# Minibinder substitutions against a bacterial four helix bundle protein

The target is a bacterial four helix bundle protein.

Target sequence: MEELKTDYGETKHFTHIEAWKIDRQIRRKIYGIIRILPDERNIVYSLRSQMGRTATSITAIIAEGYGRFHFQENVQFCRQSRSSVYEIQDHLITCLDEGYINEGPLQEVYNLTNSCIEVTNGYIRMLNKQKDQGQEAR

Starting binder sequence: MSAVDKAIKLYAESVLGYAEDVAEDIEDEDLRKEFGRRSDRLSKRIAKAKTREEFRAVSSDVLAYYKEVLSRV

Predicted starting complex, target first:
Amino acid sequence: MEELKTDYGETKHFTHIEAWKIDRQIRRKIYGIIRILPDERNIVYSLRSQMGRTATSITAIIAEGYGRFHFQENVQFCRQSRSSVYEIQDHLITCLDEGYINEGPLQEVYNLTNSCIEVTNGYIRMLNKQKDQGQEAR
Amino acid sequence: MSAVDKAIKLYAESVLGYAEDVAEDIEDEDLRKEFGRRSDRLSKRIAKAKTREEFRAVSSDVLAYYKEVLSRV
Repeated sequence: MEELKTDYGETKHFTHIEAWKIDRQIRRKIYGIIRILPDERNIVYSLRSQMGRTATSITAIIAEGYGRFHFQENVQFCRQSRSSVYEIQDHLITCLDEGYINEGPLQEVYNLTNSCIEVTNGYIRMLNKQKDQGQEAR
Repeated sequence: MSAVDKAIKLYAESVLGYAEDVAEDIEDEDLRKEFGRRSDRLSKRIAKAKTREEFRAVSSDVLAYYKEVLSRV
């Protein structure tokens, strides 16, 4: 898959945001996990549905925040995406706790979610710094 | 105890810390104080939890709390 190119400092399009890139990987991995969940129980159908909706939302939320004019608005979307990544972690813990899936398939995705949270925190710090510098206006 | 229990505890502590950070942006002073009290109670529950069931219960409550705090900013 070829990365989108922009003319503004490699950071002009949301596909350059590291959190978005990791979120895309997480989404693909979650879809893979959904396909192998057991089909025998209503609670598994509900969990599968919740996992799918959350996995779809994490990239969309970052992209929407990027499109906001004010840095503080983007920060709030990043906080919402972080909440959704935590929700994915809760889904993964539920799958492990109930024995729905083996530890192997979960380990890589769980590590990606931890990396995503760390990268998202860094992105929030950068946005807040730019917001403060913008108040001083050059 | 178990690696899973420890992971759930660390997860709950992480989510609660970010909820506290977000709550600082709430303009309503009375609401901020209410959230501070709720955060303190959740923190104590995390510290006191011993069983898998207790760790799962408090982590679920902390995630719900984070979502509620986000809705008030």

None of these binders has been made or tested, and all structures and binding effects are computed predictions.

## Round 1: L70D

L70, in the binder's helix 3, rests against target R79 and Q80. Judged against the reference (the best design so far, here the starting binder), the predicted effect of L70D is a reduction in binding.

The variant cannot be placed on the target with confidence. Aspartate might seem a natural partner for R79, but it probably gives up useful nonpolar contact with the stems of the target side chains.

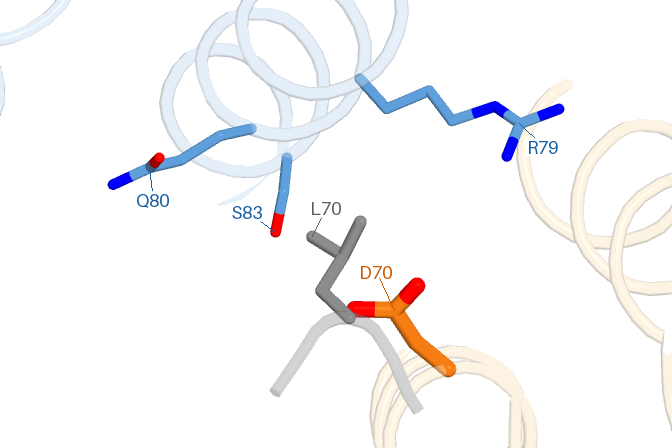
L70D beside target R79, Q80 and S83, with the old side chain gray, the new one orange and target residues blue. In every panel, a dashed line is a polar contact in that particular model; only those that persist from model to model count as bonds in the text.

## Round 2: V22W

V22, in binder helix 1, lies against target R79. V22W makes predicted binding weaker.

No reliable bound arrangement emerges. The indole ring may be too large for the space that valine occupies.

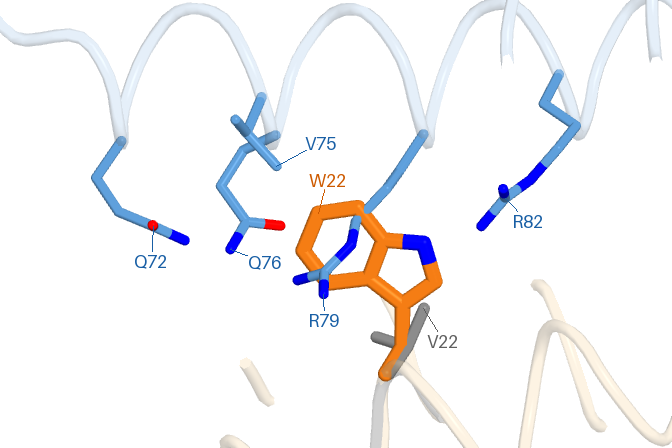
V22W laid onto the earlier design's pose, with target Q72, V75, Q76, R79 and R82.

## Round 3: Y11F and Y18R

Both positions are in binder helix 1. Y11 contacts target Y86 and Q89 and hydrogen-bonds to the Y86 backbone. Y18 lies against target R82, Y86 and N121, hydrogen-bonding to N121. With Y11F and Y18R together, predicted affinity improves greatly, and this design becomes the reference.

F11 lacks the hydrogen bond but also reaches target D90 and I93. R18 keeps the R82 and Y86 contacts and the N121 bond, although it brings a positive charge close to R82. Binder V22 eases away from target R79. This round alone cannot apportion the gain between the substitutions.

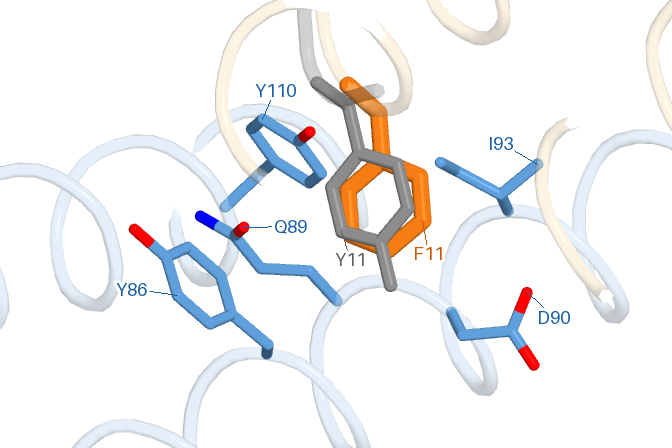
Y11F with target Y86, Q89, D90, I93 and Y110.

## Round 4: A7L

A7, in binder helix 1, only grazes target I93. In the prediction, A7L is a large improvement on the reference, and it is carried forward.

L7 reaches target I93 and Y110. The longer side chain probably buries a hydrophobic patch that alanine leaves mostly uncovered.

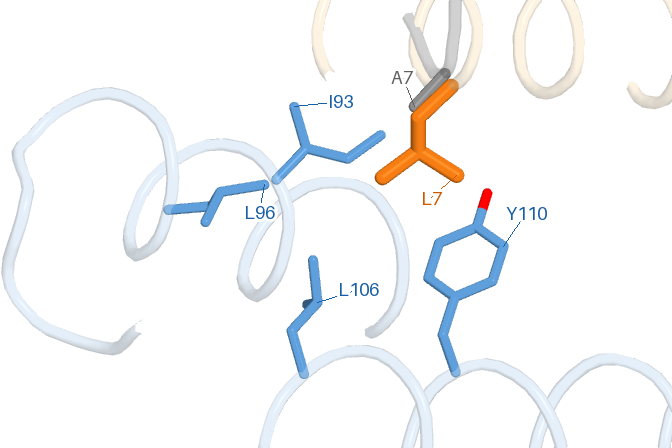
A7L with target I93, L96, L106 and Y110.

## Round 5: F11Y

Binder F11 sits against target Y86, Q89, D90 and I93. The computed effect of restoring tyrosine is about neutral, so the reference keeps F11.

Y11 makes the same contacts and recovers the hydrogen bond to the Y86 backbone. The ring appears to matter more than the hydroxyl. This points to Y18R as the likelier source of the gain in round 3, though the contacts do not explain why arginine would be preferred.

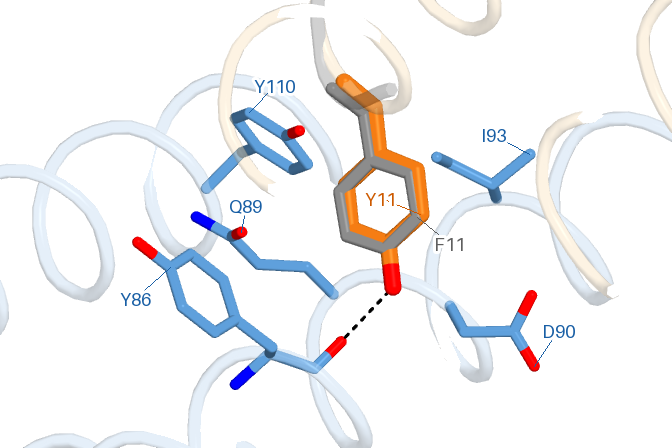
F11Y with target Y86, Q89, D90, I93 and Y110.

## Round 6: L63A

L63, in binder helix 3, lies against target E87 and D90. L63A makes modelled binding much weaker.

The position of the binder becomes uncertain. Although its partners are acidic, leucine probably covers their nonpolar carbons and fills a space between the helices that alanine cannot.

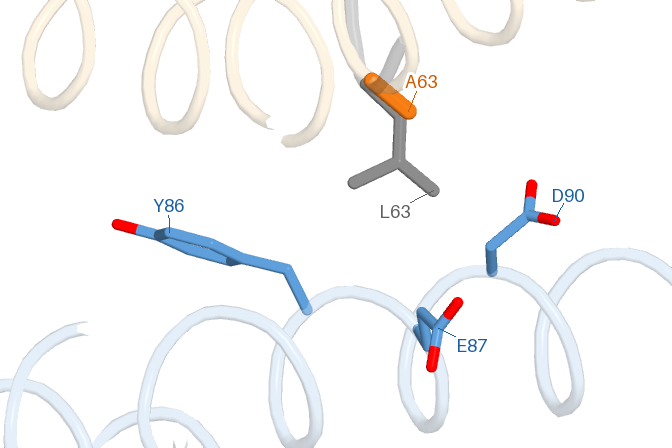
L63A laid onto the earlier design's pose, with target Y86, E87 and D90.

## Round 7: K67N

K67, in binder helix 3, runs alongside target E87 and forms a salt bridge with it. With K67N, predicted affinity worsens sharply.

The modelling yields no dependable complex. Asparagine is shorter and uncharged, so it likely loses both the reach and the attraction that suit lysine to E87.

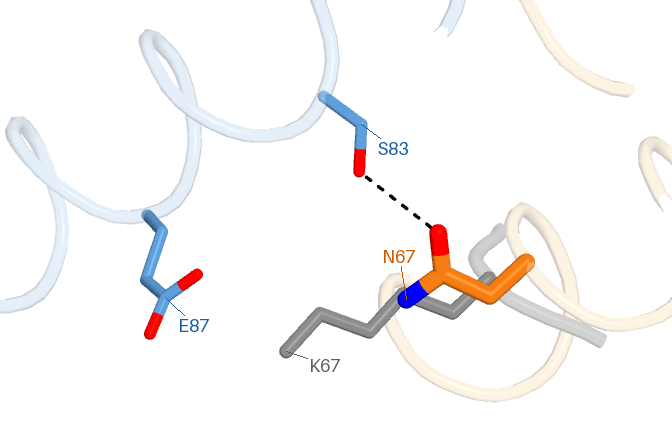
K67N with target S83 and E87.

## Round 8: F11Y and Y66N

Binder F11 contacts target Y86, Q89, D90 and I93. Y66, in binder helix 3, rests on target S83 and Y86 and hydrogen-bonds to R82 and the R79 backbone. The combination of F11Y and Y66N is a large predicted regression from the reference.

No trustworthy placement is found. Since F11Y alone is about neutral, Y66N is the probable cause. Asparagine can form hydrogen bonds, but it lacks the broad ring that lets tyrosine cover one surface while reaching more distant partners.

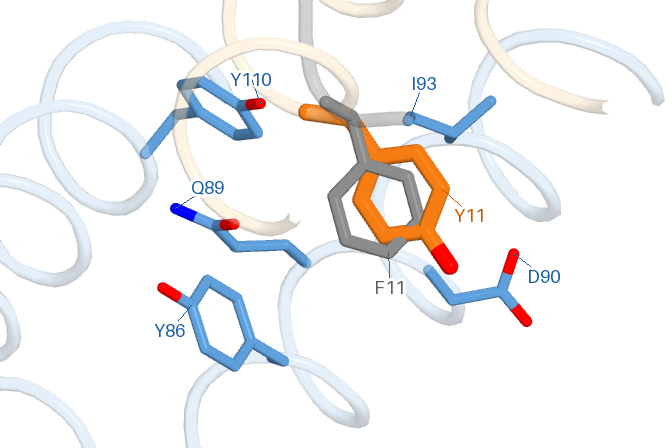
F11Y with target Y86, Q89, D90, I93 and Y110.

## Round 9: V22S

In the current reference, binder V22 only brushes target R79 and R82. The predicted effect of V22S is a reduction in binding.

S22 retains just a faint contact with R82. Binder Y66 loses its hydrogen bonds to R82 and the R79 backbone, and binder L70 loses touch with R79. Since tryptophan also fares worse, a compact nonpolar residue here may help seat its neighbors.

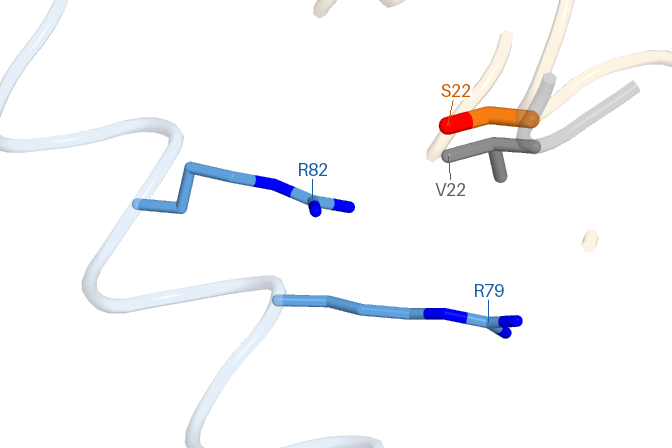
V22S with target R79 and R82.

## Round 10: K67Y

Binder K67 lies along target E87, paired with it by charge. K67Y makes predicted binding much weaker.

Y67 hydrogen-bonds to E87 and leans on target S83, but other contacts of helix 3 disappear: L63 with E87, Y66 with the R79 backbone, and L70 with Q80. Both uncharged replacements, small and large, do badly, which suggests that the salt bridge matters.

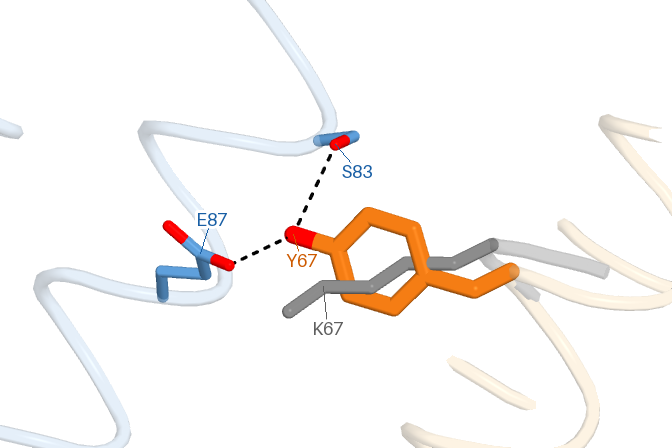
K67Y with target S83 and E87.

## Round 11: V4L

V4, near the start of binder helix 1, touches target L96. With V4L, predicted affinity improves, and the variant becomes the reference.

L4 keeps L96 and extends to target D97, while binder L7 slips off I93. The extra reach plausibly covers more surface at this end of the interface, outweighing that loss.

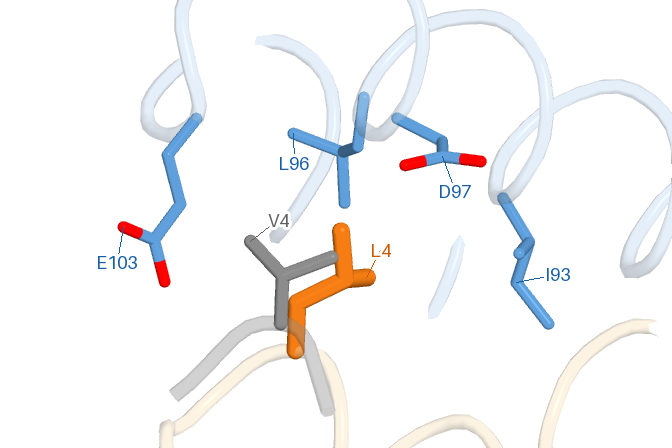
V4L with target I93, L96, D97 and E103.

## Round 12: V15Y and R56N

V15, in binder helix 1, rests on target Y86. R56, in helix 3, forms salt bridges with target D90 and D97, contacts I93 and T94, and hydrogen-bonds to T94. Together, V15Y and R56N are a large regression from the reference in the prediction.

The way this variant would sit on the target is unresolved. Crowding at Y86, loss of the salt bridges, or both could be responsible.

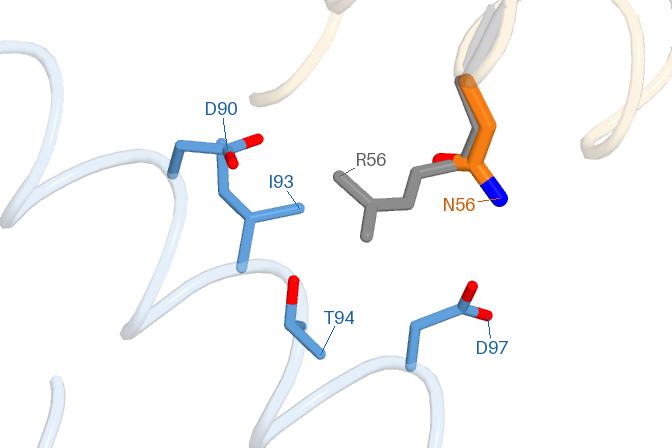
R56N laid onto the earlier design's pose, with target D90, I93, T94 and D97.

## Round 13: S14L

S14, in binder helix 1, hydrogen-bonds to target Y86. The computed effect of S14L is a reduction in binding.

L14 makes only glancing contact with Y86, and binder V22 loses the contact it has with target R79 in this reference. Leucine seems to sacrifice a hydrogen bond while burying little in return.

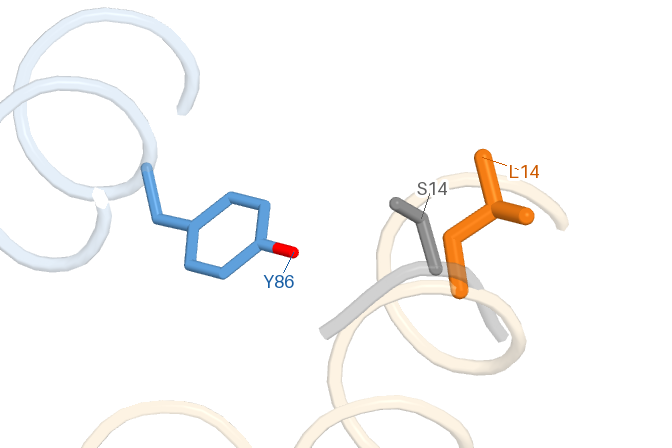
S14L with target Y86.

## Round 14: R56L

Binder R56 spans target D90, I93, T94 and D97, bridging the aspartates. R56L makes predicted binding weaker.

L56 scarcely reaches I93 and D97. Binder R52 no longer rests against D97, and binder V22 leaves R79. Elsewhere, binder R18 regains a bond to target N121 that the reference lacks, V22 meets target R138, and binder D25 forms a salt bridge with R138. These gains apparently cannot replace a positive charge between the aspartates.

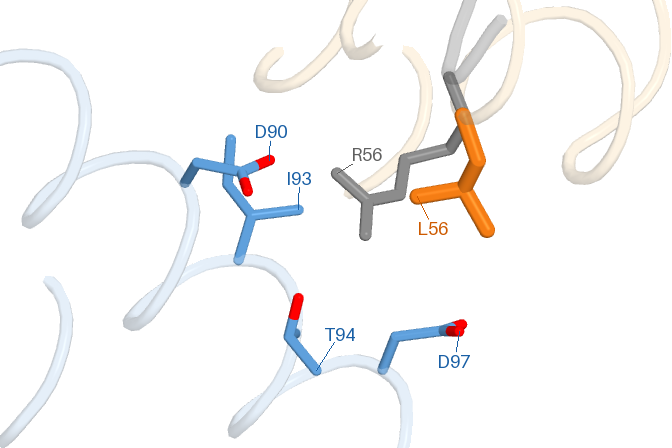
R56L with target D90, I93, T94 and D97.

## Round 15: D25T and L70V

D25, in binder helix 1, forms a salt bridge with target R79, while binder L70 contacts R79 and Q80. With D25T and L70V, predicted affinity is roughly maintained, and the reference stays as it is.

T25 hardly meets R79. V70 keeps R79, drops Q80 and makes a backbone hydrogen bond to target Q76. The salt bridge may be dispensable, or the substitutions may offset each other. Set beside L70D, this suggests that position 70 cares more about nonpolar character than exact size.

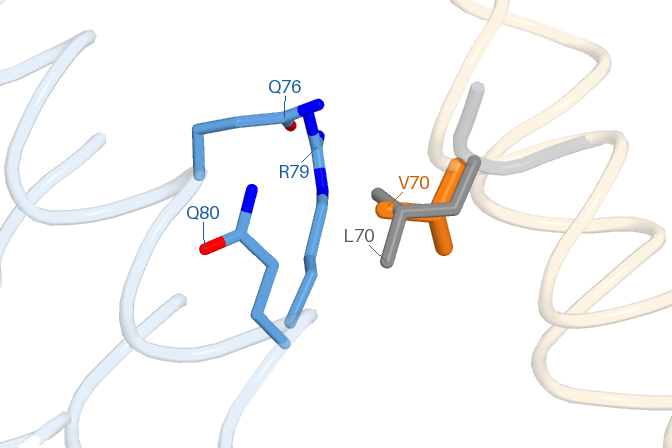
L70V with target Q76, R79 and Q80.

## Round 16: I8L and R52K

I8, in binder helix 1, contacts target I93. R52, in helix 3, lies against target D97 and forms a salt bridge with it. The pairing of I8L and R52K is a predicted regression from the reference.

Both new residues keep those interactions, and binder L7 regains I93. However, binder L4 loses target L96, F11 loses D90, and R56 loses I93. Small changes of shape may disturb the surrounding fit, but neither substitution can be singled out.

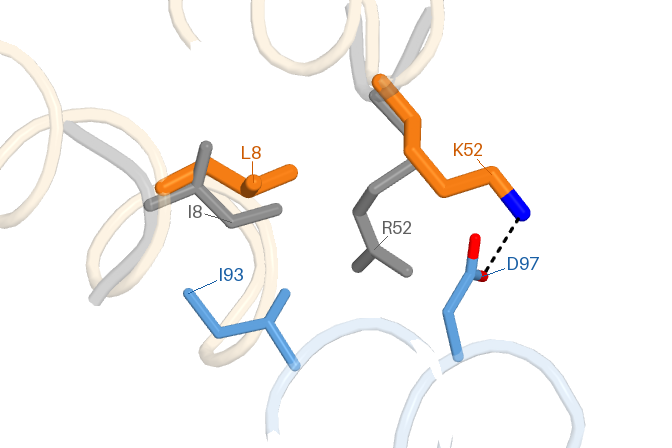
R52K and I8L with target I93 and D97.

## Round 17: R56N

Binder R56 pairs with target D90 and D97 and also engages I93 and T94. The predicted effect of R56N on its own is a large reduction in binding.

N56 offers only a hydrogen bond to D97. Binder R52 no longer rests against D97, though L7 recovers target I93. As with leucine, the missing charge and reach are the likely cause. R56N could therefore account for the decline in round 12, leaving the effect of V15Y unknown.

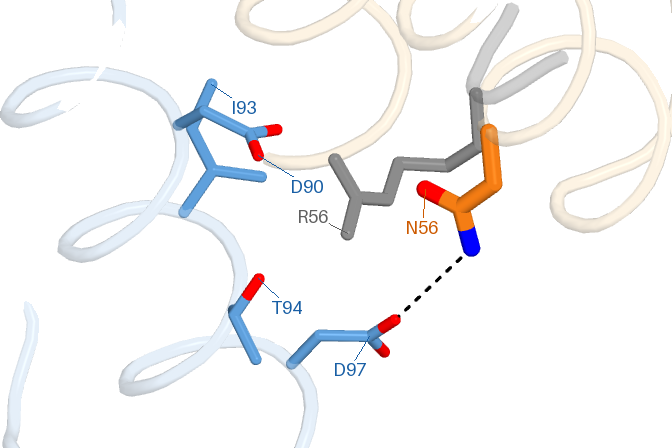
R56N with target D90, I93, T94 and D97.

## The final design

The best design is the reference from round 11, carrying V4L, A7L, Y11F and Y18R. Its predicted binding is far better than that of the starting binder, and its interface is modelled with confidence.

Final binder sequence: MSALDKLIKLFAESVLGRAEDVAEDIEDEDLRKEFGRRSDRLSKRIAKAKTREEFRAVSSDVLAYYKEVLSRV

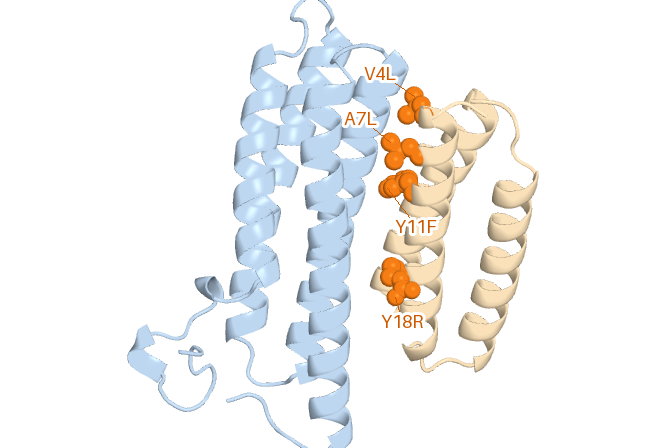
The final complex, with the target pale blue, the binder pale orange and side chains that differ from the start as orange spheres.

## What this target wants

Along binder helix 1, the predictions favor leucine at positions 4 and 7, covering target L96 and Y110, with I8 retained against I93. Position 11 takes either phenylalanine or tyrosine. Around target Y86 and R82, they favor the hydrogen bond from S14 and probably arginine at 18, despite the nearby like charge. Position 22 suits a compact nonpolar residue.

Along binder helix 3, they favor long, positive side chains facing the target's acids: R56 between D90 and D97, and K67 at E87. L63 supplies bulk, Y66 combines a ring with hydrogen bonds, and position 70 appears to accept leucine or valine.

The predictions argue against removing the charge at 56 or 67, shrinking 63 or 66, and placing tryptophan or serine at 22, leucine at 14 or aspartate at 70. Even the conservative pair I8L and R52K lowers predicted binding, so a substitution's effect on neighboring contacts deserves as much attention as its own.